# Mutating a nanobody against a conjugal transfer protein

Our target is a TrbM/KikA/MpfK family conjugal transfer protein from Pseudomonas.

Target sequence: MNLKRTIAAFAVVWAVGTSPASYAGDPCKTVICMWGLFSGTGVSGGCKGAVADYFSIVRYRKKKINWNATSDARSQFLNSCPSADRGFTRAINGRFGKSSG

Starting nanobody, numbered sequentially along the chain: QVQLVESGGGLVQAGGSLRLSCAASGRSFRILSAGWFRQAPGKEREFVAVVSWSSGRTDYAHSVKGRFTISRDNAKNTVYLQMNSLKPEDTAVYYCAVLVEEPGGGYYLYWGQGTQVTVSS

Predicted structure:
């Protein structure tokens, strides 16, 4: 009997992929909240933390902000949401990835 | 829960026009914004256009600016994409995406099932 539970057992949640909506966790909530910002909508105060999480990601080189690395790190954060569409996160990050907020 | 239905796709010759529609239906929701994305075979899904429901502000991908127009009808919970001067490069499945607020303060992004647009040369 194999009692080794692979860690991968927690990572597979793609049972159907027919859900009409993305459900928010930390990076998933940030994707939704940043889309609200992208589309020019007034997203409620429940998004303040999620938006701050995105913009608090900053990478430095030689004590200066490295905007290319910052944008890459922000993209990786958004794309860590399993349900996030890559075209969606690319649109968000293209506008905000090299921005201080 | 909200359902989205896209329509208006089809086959058209280059230089032609099509108008896509995406109607949102369901219980107790408020649309905050809506947009269109497209995905050509073997390519990643890409942004096309977006509109804010409250302000009416729009934005477009560079490749479609000047040829495509996004609009919405608040009363019908419907977003439209008017596509003019179509090119073979516009061939793709077009998806609508709608950001809504539901009771309890939750925000949800819904995707339609997609509608095929084929532009022949």
């Amino acid at each position: 009997m194999n009692l080794k539970r692979t860690i991968a057992a927690f990572a597979v949640v793609w049972a159907v992929g027919t859900s009409p909506a993305s459900y928010a966790g930390d990076p998933c909530k940030t994707v939704i909240c940043m889309w609200g910002l992208f589309s020019g909508t007034g997203v409620s105060g429940g998004c303040k933390g999620a938006v701050a999480d995105y913009f608090s990601i900053v990478r430095y080189r030689k004590k200066k902000i490295n905007w290319n690395a910052t944008s890459d790190a922000r993209s990786q954060f958004l794309n860590s949401c399993p349900s996030a569409d890559r075209g969606f996160t690319r649109a968000i990050n293209g506008r905000f990835g090299k921005s201080s907020g | 829960q909200v359902q989205l239905v896209e329509s208006g796709g089809g086959l058209v010759q280059a230089g032609g026009s099509l108008r896509l529609s995406c109607a949102a239906s369901g219980r107790s929701f408020r649309i905050l914004s809506a947009g269109w994305f497209r995905q050509a075979p073997g390519k990643e899904r890409e942004f096309v256009a977006v509109v804010s429901w409250s302000s009416g502000r729009t934005d477009y991908a560079h490749s479609v600016k000047g040829r495509f127009t996004i609009s919405r009808d608040n009363a019908k919970n419907t977003v439209y994409l008017q596509m003019n001067s179509l090119k073979p490069e516009d061939t793709a499945v077009y998806y609508c995406a709608v950001l809504v607020e539901e009771p309890g303060g939750g925000y949800y992004l819904y995707w339609g099932q997609g509608t095929q647009v084929t532009v022949s040369s």

Every structure and outcome here is a computed prediction, and none has been confirmed by experiment.

## Leu99Arg/Tyr110Gln

We begin in CDR3 with Leu99Arg/Tyr110Gln, and the modelled interaction gets weaker. In the parent, our best design so far, Leu99 rests against the target's Trp35, while Tyr110 has no lasting partner. The mutant cannot be placed reliably, so we cannot read its contacts. Putting a charge in place of a greasy contact is a plausible cost.

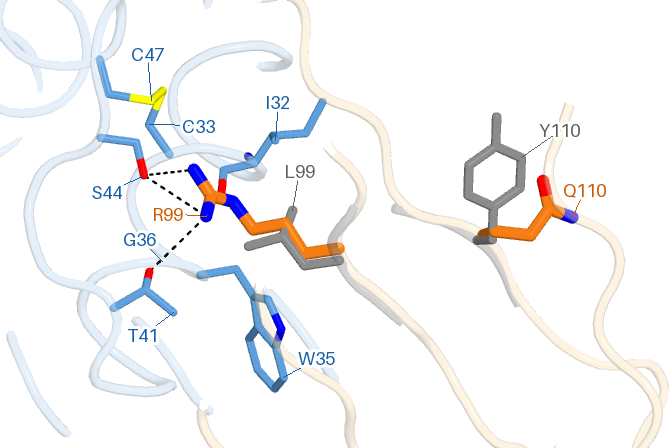
Leu99Arg/Tyr110Gln near target Ile32, Trp35 and Thr41, with old side chains gray, new ones orange and target residues blue. In every panel, a dashed line is a polar contact in that particular model; the text goes by what most predictions agree on, which may be fewer bonds.

## Leu99Phe/Leu109Ala

With Leu99Phe/Leu109Ala we get a large predicted loss. These CDR3 leucines meet the target's Trp35 and Phe88, respectively. One grows and the other shrinks to a methyl group, and the binding mode becomes uncertain. Both replacements are nonpolar, which suggests that shape matters as well as greasiness.

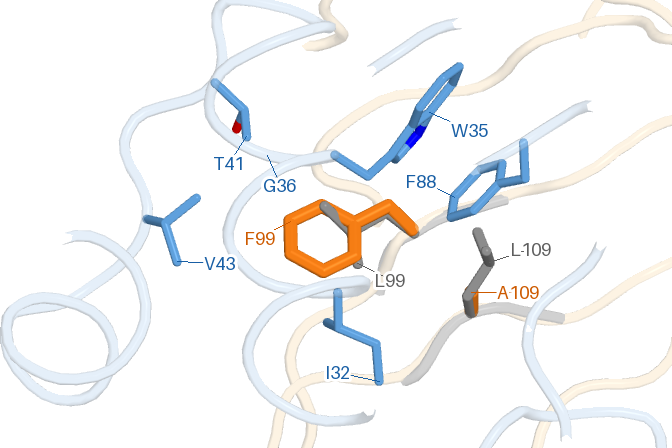
Leu99Phe/Leu109Ala overlaid on the parent's pose, with target Trp35 and Phe88.

## Leu99Gln/Tyr107Phe/Leu109Ser

Leu99Gln/Tyr107Phe/Leu109Ser is expected to be a weaker binder. The parent's Tyr107, also in CDR3, lies against target Ser44 and Cys47 and hydrogen bonds to that serine. Phenylalanine lacks the hydroxyl, and both leucines facing the target's aromatic rings turn polar. With no dependable structure, we cannot divide the blame.

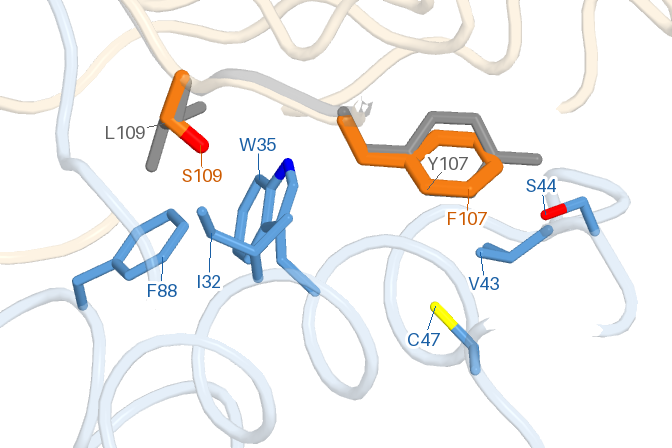
Tyr107Phe and Leu109Ser overlaid on the parent's pose, with target Ser44, Cys47 and Phe88.

## Leu32Glu/Tyr107Phe

Next comes Leu32Glu/Tyr107Phe, which is expected to hurt badly. The nanobody's Leu32, in CDR1, touches Thr41 in a target loop and makes a backbone hydrogen bond to it. Glutamate keeps that backbone but brings a charge, while position 107 again loses its hydroxyl. Either could explain why the prediction fails to settle on an arrangement.

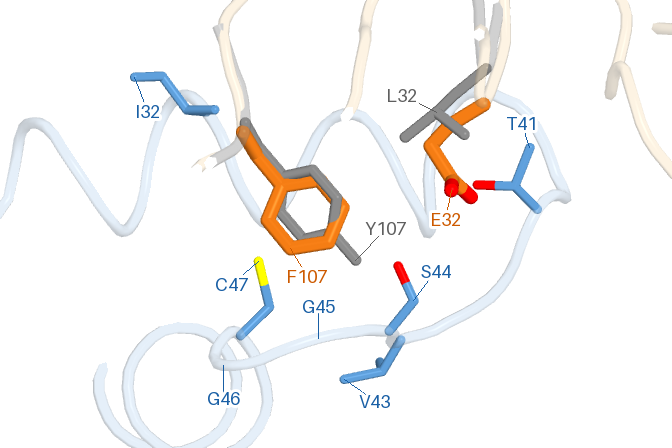
Leu32Glu/Tyr107Phe beside target Thr41, Ser44 and Cys47.

## Leu32Phe/Tyr107Phe/Tyr110Trp

For Leu32Phe/Tyr107Phe/Tyr110Trp, the modelled interaction gets much weaker. This time the nanobody's residue 32 stays hydrophobic but presents a rigid ring where leucine met target Thr41. Tyr107 gives up its hydroxyl, and the unengaged Tyr110 grows. The placement is again unreliable, and all three mutations remain suspects.

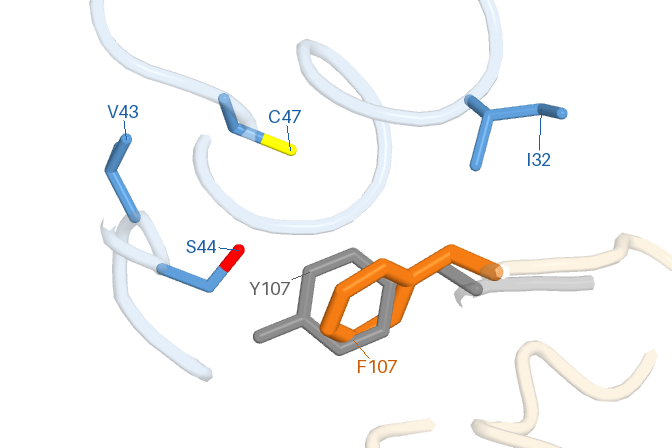
Tyr107Phe with target Ile32, Val43, Ser44 and Cys47.

## Ser33Leu/Ser52Ala/Tyr110Asn

Ser33Leu/Ser52Ala/Tyr110Asn is expected to reduce affinity sharply. Ser33 in CDR1 hydrogen bonds to target Ser39, and Ser52 in CDR2 just grazes the target from Ser39 to Thr41. Tyr110 has no regular contact to lose. We have no trustworthy structure, but removing hydroxyls where the target's helix gives way to a loop may leave polar groups without partners.

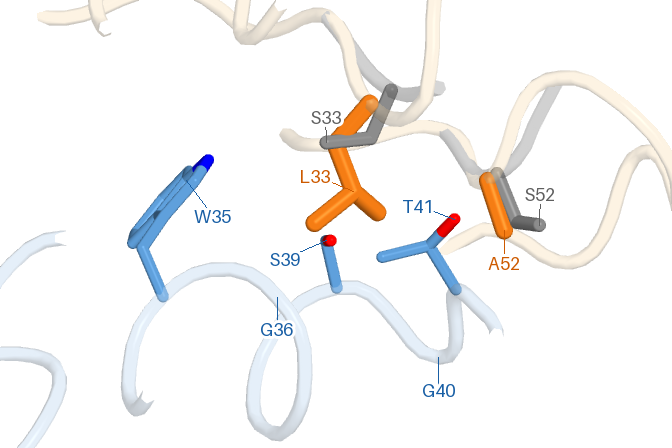
Ser33Leu and Ser52Ala overlaid on the parent's pose, with target Ser39, Gly40 and Thr41.

## Leu32Ser/Leu109Val

What about smaller side chains? Leu32Ser/Leu109Val gives a large predicted loss. The parent's leucines reach target Thr41 and Phe88, and both replacements are shorter. They may simply fall short of those partners, although the complex is too uncertain to show it.

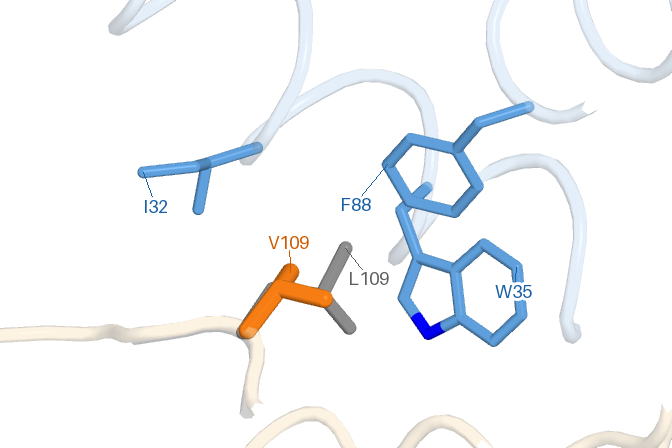
Leu109Val with target Ile32, Trp35 and Phe88.

## Val50Ile/Leu109Thr

Val50Ile/Leu109Thr is expected to be a far weaker binder. Val50 in CDR2 nestles against Trp35, Phe38 and Ser39 on a target helix, and isoleucine adds a carbon there. Threonine puts a short, polar group where Leu109 met target Phe88. No clear binding mode emerges, so crowding and lost hydrophobic contact are both only guesses.

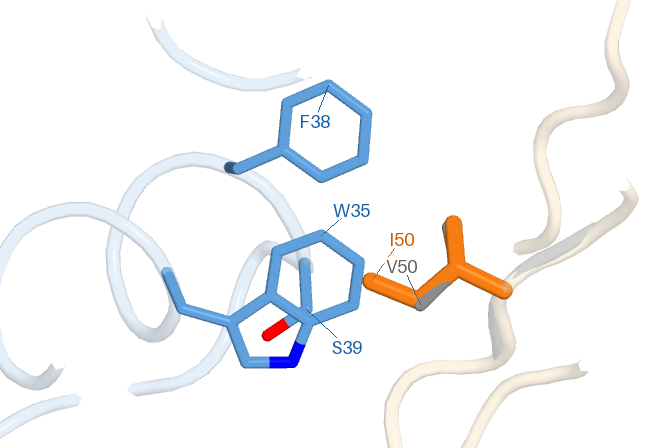
Val50Ile overlaid on the parent's pose, with target Trp35, Phe38 and Ser39.

## Val50Leu/Tyr110Phe

The conservative pair Val50Leu/Tyr110Phe is expected to hurt. Here we can read the structure: Leu50 keeps target Phe38 and Ser39 but loses Trp35, and the nanobody shifts on the target. Position 110 stays out of steady contact with either ring. The likely reading is that compact valine fits this helix better, though Tyr110Phe could act indirectly.

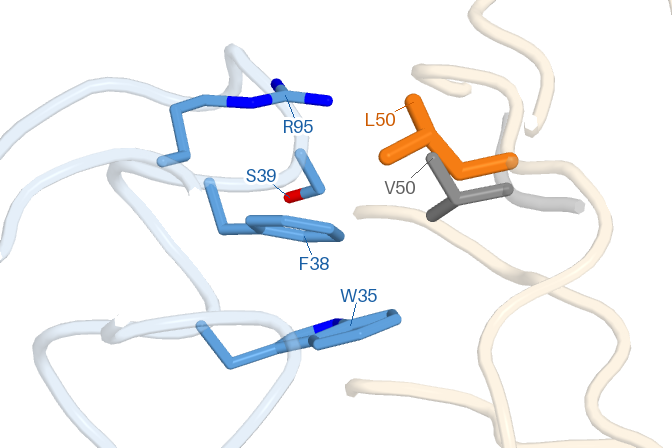
Val50Leu with target Trp35, Phe38, Ser39 and Arg95.

## Tyr107Met/Tyr108Ser

With Tyr107Met/Tyr108Ser, the modelled interaction gets stronger. Position 107 leaves target Ser44 and Cys47, giving up its hydrogen bond, and settles against target Ile32 and Cys33. Its CDR3 neighbor at 108 has no consistent contact before or after. A flexible chain may reach this nonpolar patch more easily than a ring, though the two mutations are not separated. Evidently the tyrosine's hydrogen bond is dispensable. We carry both mutations into a new parent.

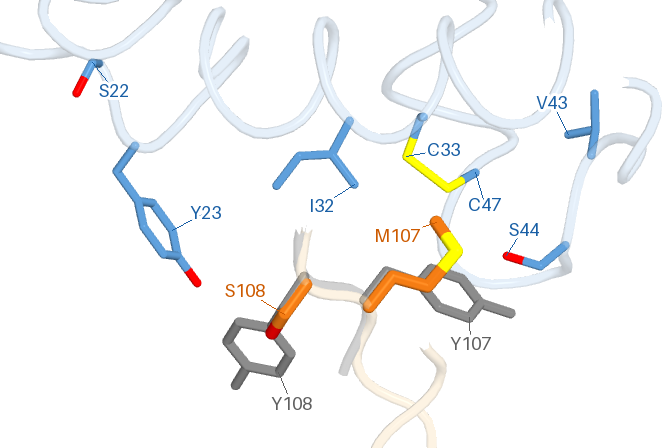
Tyr107Met/Tyr108Ser with target Ile32, Cys33, Ser44 and Cys47.

## Val50Ile/Ser52Val

On this parent, Val50Ile/Ser52Val is expected to reduce affinity greatly. Val50 still sits against the target's Trp35, Phe38 and Ser39, and Ser52 now rests on target Gly40. Both CDR2 residues get bulkier, and position 52 loses its polarity. That may be too much so near the target's backbone, but the mutant has no reliable placement to check.

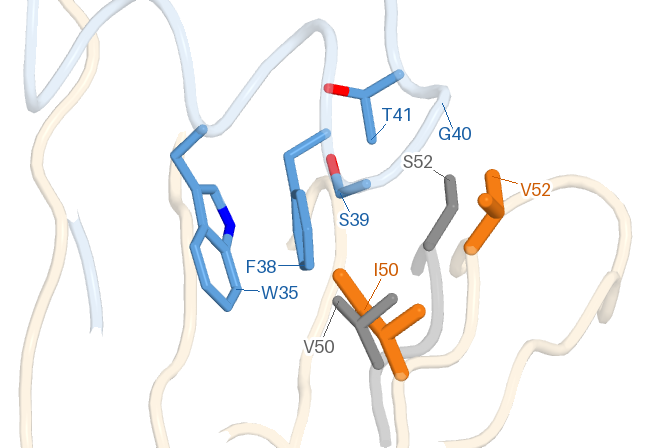
Val50Ile/Ser52Val with target Trp35, Phe38, Ser39 and Gly40.

## Ser52Pro/Leu99Arg/Leu109Ile

Ser52Pro/Leu99Arg/Leu109Ile brings a predicted loss. Arg99 keeps target Trp35, adds Ile32 and Gly36, and hydrogen bonds to Thr41. Ile109 keeps target Phe88 and adds Ile32 and Trp35. But Pro52 only brushes the loop where serine rested, the nanobody's Leu32 loses its hold on target Thr41, and Met107 loses target Ile32. Notice that the new contacts involve the very partners that other residues lose, so they may displace more than they add.

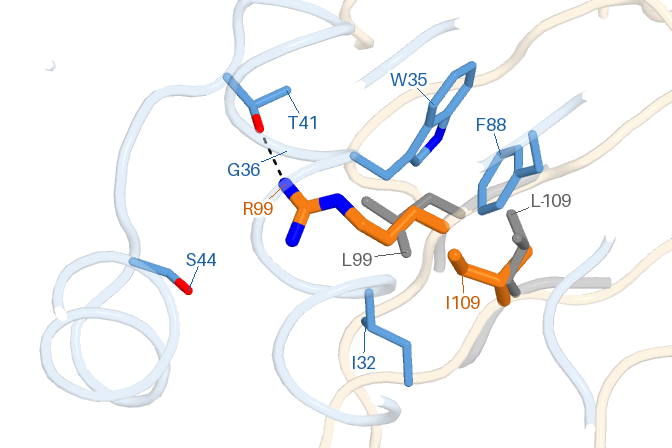
Leu99Arg and Leu109Ile with target Ile32, Trp35, Thr41 and Phe88.

## Asp59Ser/Leu99Ile

Asp59Ser/Leu99Ile is expected to hurt severely. Asp59 in CDR2 forms a salt bridge with target Arg95, which neutral serine cannot replace. Isoleucine moves the branch point of the side chain facing target Trp35. The missing charge is a tempting explanation, but the complex is poorly defined and neither mutation is tested alone.

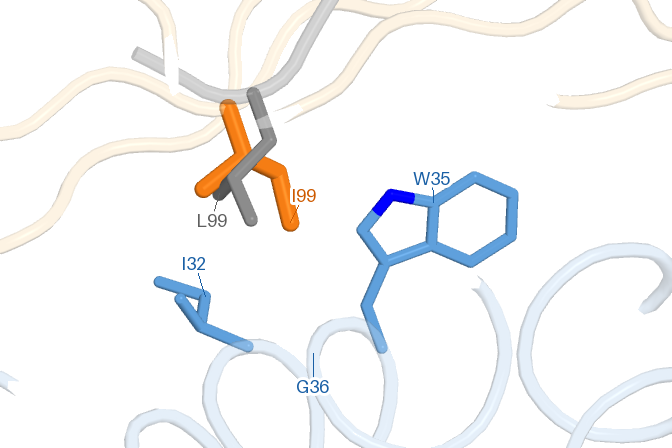
Leu99Ile with target Ile32, Trp35 and Gly36.

## Val50Ile/Leu99Phe

Val50Ile/Leu99Phe is expected to be a weaker binder. Ile50 keeps valine's partners, and Phe99 adds target Gly36 to Trp35. The nanobody's Ala97 and Leu109 also pick up Trp35, and Met107 reaches target Ser44. However, framework Phe47 loses target Trp35 and Ala91, and framework Arg45 loses its backbone hydrogen bond to target Arg90. Extra bulk around the tryptophan seems to come at the framework's expense.

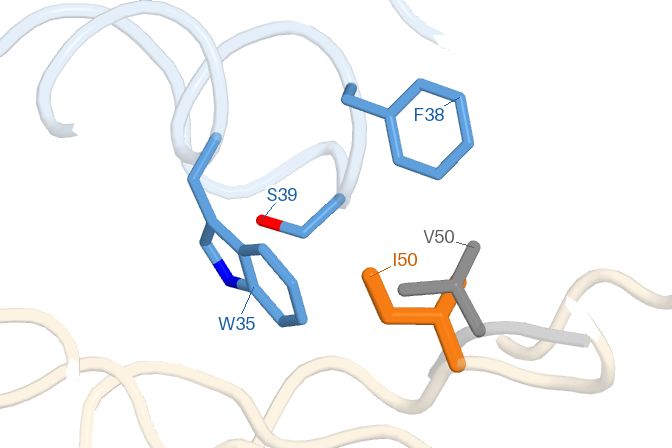
Val50Ile with target Trp35, Phe38 and Ser39.

## Ser33Val/Ser52Gln/Arg57Leu

The modelled interaction gets far weaker with Ser33Val/Ser52Gln/Arg57Leu. Arg57 in CDR2 sits near target Arg95, so removing its charge should ease a repulsion. But valine cannot make Ser33's hydrogen bond to target Ser39, and glutamine may be too long where Ser52 meets target Gly40. The binding mode is unresolved, and any benefit at position 57 is hidden.

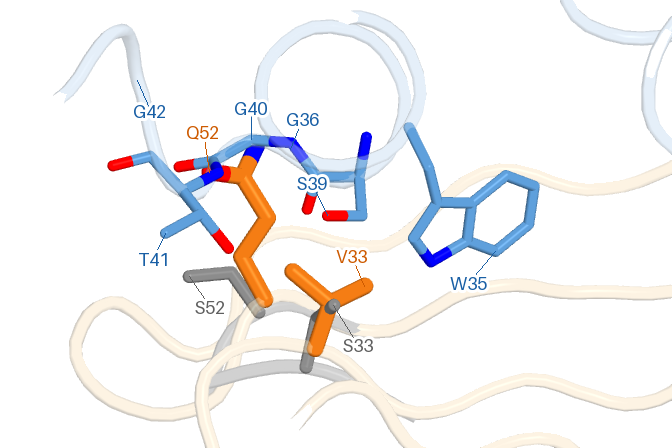
Ser33Val and Ser52Gln overlaid on the parent's pose, with target Ser39, Gly40 and Thr41.

## Leu32Ile/Leu99Glu

For Leu32Ile/Leu99Glu, the predicted loss is large. Isoleucine reshapes the CDR1 side chain that meets target Thr41, and glutamate puts a carboxylate where leucine covered target Trp35. Burying that charge would probably be costly, though we have no dependable structure to confirm it.

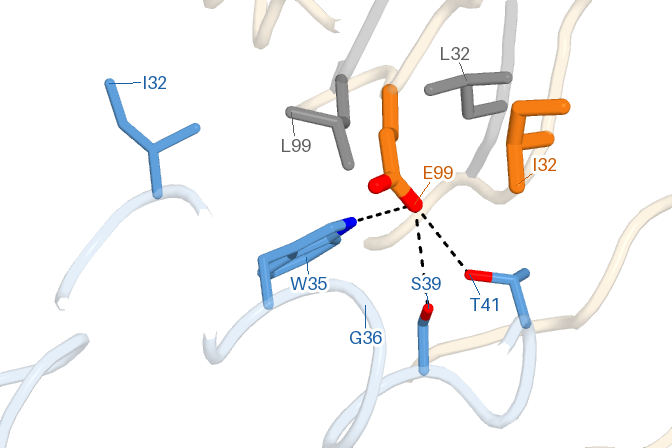
Leu32Ile/Leu99Glu with target Ile32, Trp35, Ser39 and Thr41.

## Met107Phe/Leu109Ser

Met107Phe/Leu109Ser is expected to reduce affinity substantially. A stiff ring replaces the methionine lying against target Ile32 and Cys33, and a small polar group replaces the leucine on target Phe88. The nanobody's placement becomes uncertain. Both substitutions have appeared in earlier predicted losses, but always in company, so we cannot single one out.

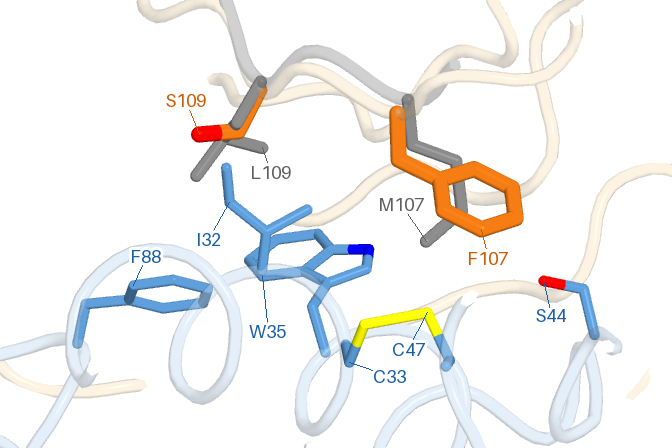
Met107Phe/Leu109Ser with target Ile32, Cys33, Trp35 and Phe88.

## Glu101Leu/Met107Arg

Glu101Leu/Met107Arg is expected to enhance affinity. Arg107 keeps target Ile32, exchanges Cys33 for Cys47, and hydrogen bonds to Thr41 and the backbone of Gly42 and Ser44. The nanobody's Ser52 gains a hydrogen bond to the backbone of target Gly40, while its Leu32 loses the one to Thr41.

Arginine plausibly suits this spot because its stem can lie on nonpolar residues while its tip donates hydrogen bonds to the loop. Position 101 in CDR3 stays unengaged, but losing its charge could contribute too. This mutant becomes the parent.

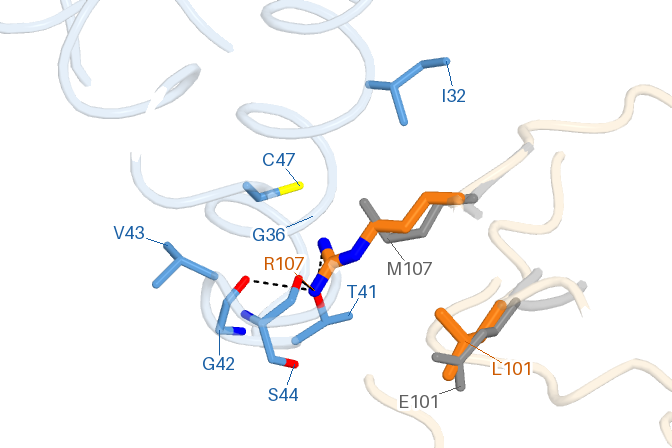
Glu101Leu/Met107Arg with target Ile32, Thr41, Gly42, Ser44 and Cys47.

## Ser28Asp/Ala34Met/Ser52Asn

Ser28Asp/Ala34Met/Ser52Asn yields a predicted gain. Where Ser52 leaned on target Gly40 and hydrogen bonded to its backbone, Asn52 bonds to the backbone of both Ser39 and Gly40. Arg107 adds hydrogen bonds to the target's Thr41 backbone and to Ser44. A short amide seems well matched to this exposed backbone. The CDR1 positions 28 and 34 make no sustained contact before or after, though they might influence the loop's shape. We keep all three mutations.

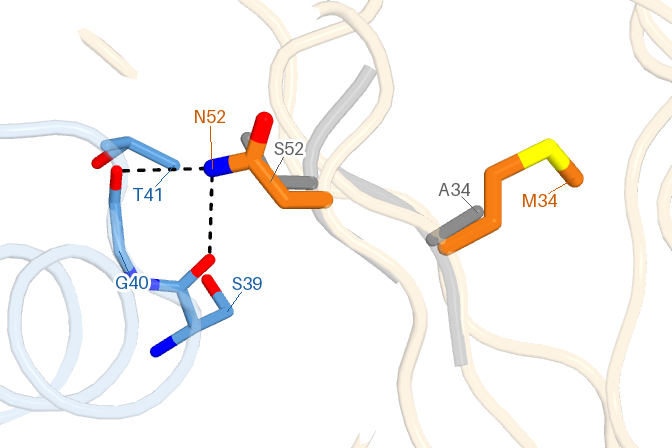
Ala34Met and Ser52Asn with target Ser39, Gly40 and Thr41.

## The resulting nanobody

Our best design carries Ser28Asp/Ala34Met/Ser52Asn/Glu101Leu/Tyr107Arg/Tyr108Ser. Its interface is confidently predicted, and it is expected to be a far stronger binder than the start.

Final sequence: QVQLVESGGGLVQAGGSLRLSCAASGRDFRILSMGWFRQAPGKEREFVAVVNWSSGRTDYAHSVKGRFTISRDNAKNTVYLQMNSLKPEDTAVYYCAVLVLEPGGGRSLYWGQGTQVTVSS

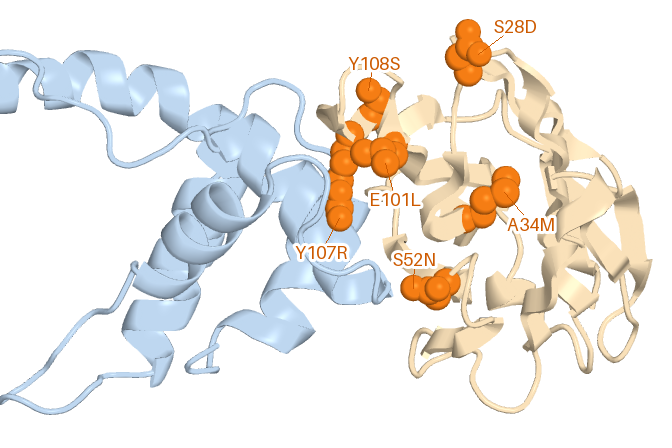
The whole final complex, with the target pale blue, the nanobody pale orange and side chains that differ from the start as orange spheres.

## What this target wants

First, the predictions favor a closely fitted hydrophobic surface over the target's Trp35, Phe38 and Phe88. The nanobody supplies it with framework Phe37, Phe47 and Trp111, together with Val50, Leu99 and Leu109. Every mutant altering one of those last three is a predicted loss, even with similar side chains, although each carries other mutations too.

Second, they favor hydrogen bonding to the target from Ser39 through Ser44. That means a small hydroxyl at nanobody position 33, a short polar side chain such as asparagine at 52, and leucine kept at 32 against target Thr41. At 107, a long, flexible residue that reaches target Ile32 does well, especially arginine, which also engages the loop.

Third, the favored design keeps complementary charges: its Glu44 pairs with target Arg86 and Arg90, its Arg45 with target Asp85, and its Asp59 with target Arg95. Of these, only Asp59 is ever mutated, so this advice rests mostly on the modelled structure.

The predictions argue against extra bulk or charge beside target Trp35, short or polar residues facing target Phe88, nonpolar replacements at nanobody positions 33 and 52, and phenylalanine at 107. They also favor judging the whole interface, since a mutant can gain contacts at one site while giving up those of its neighbors.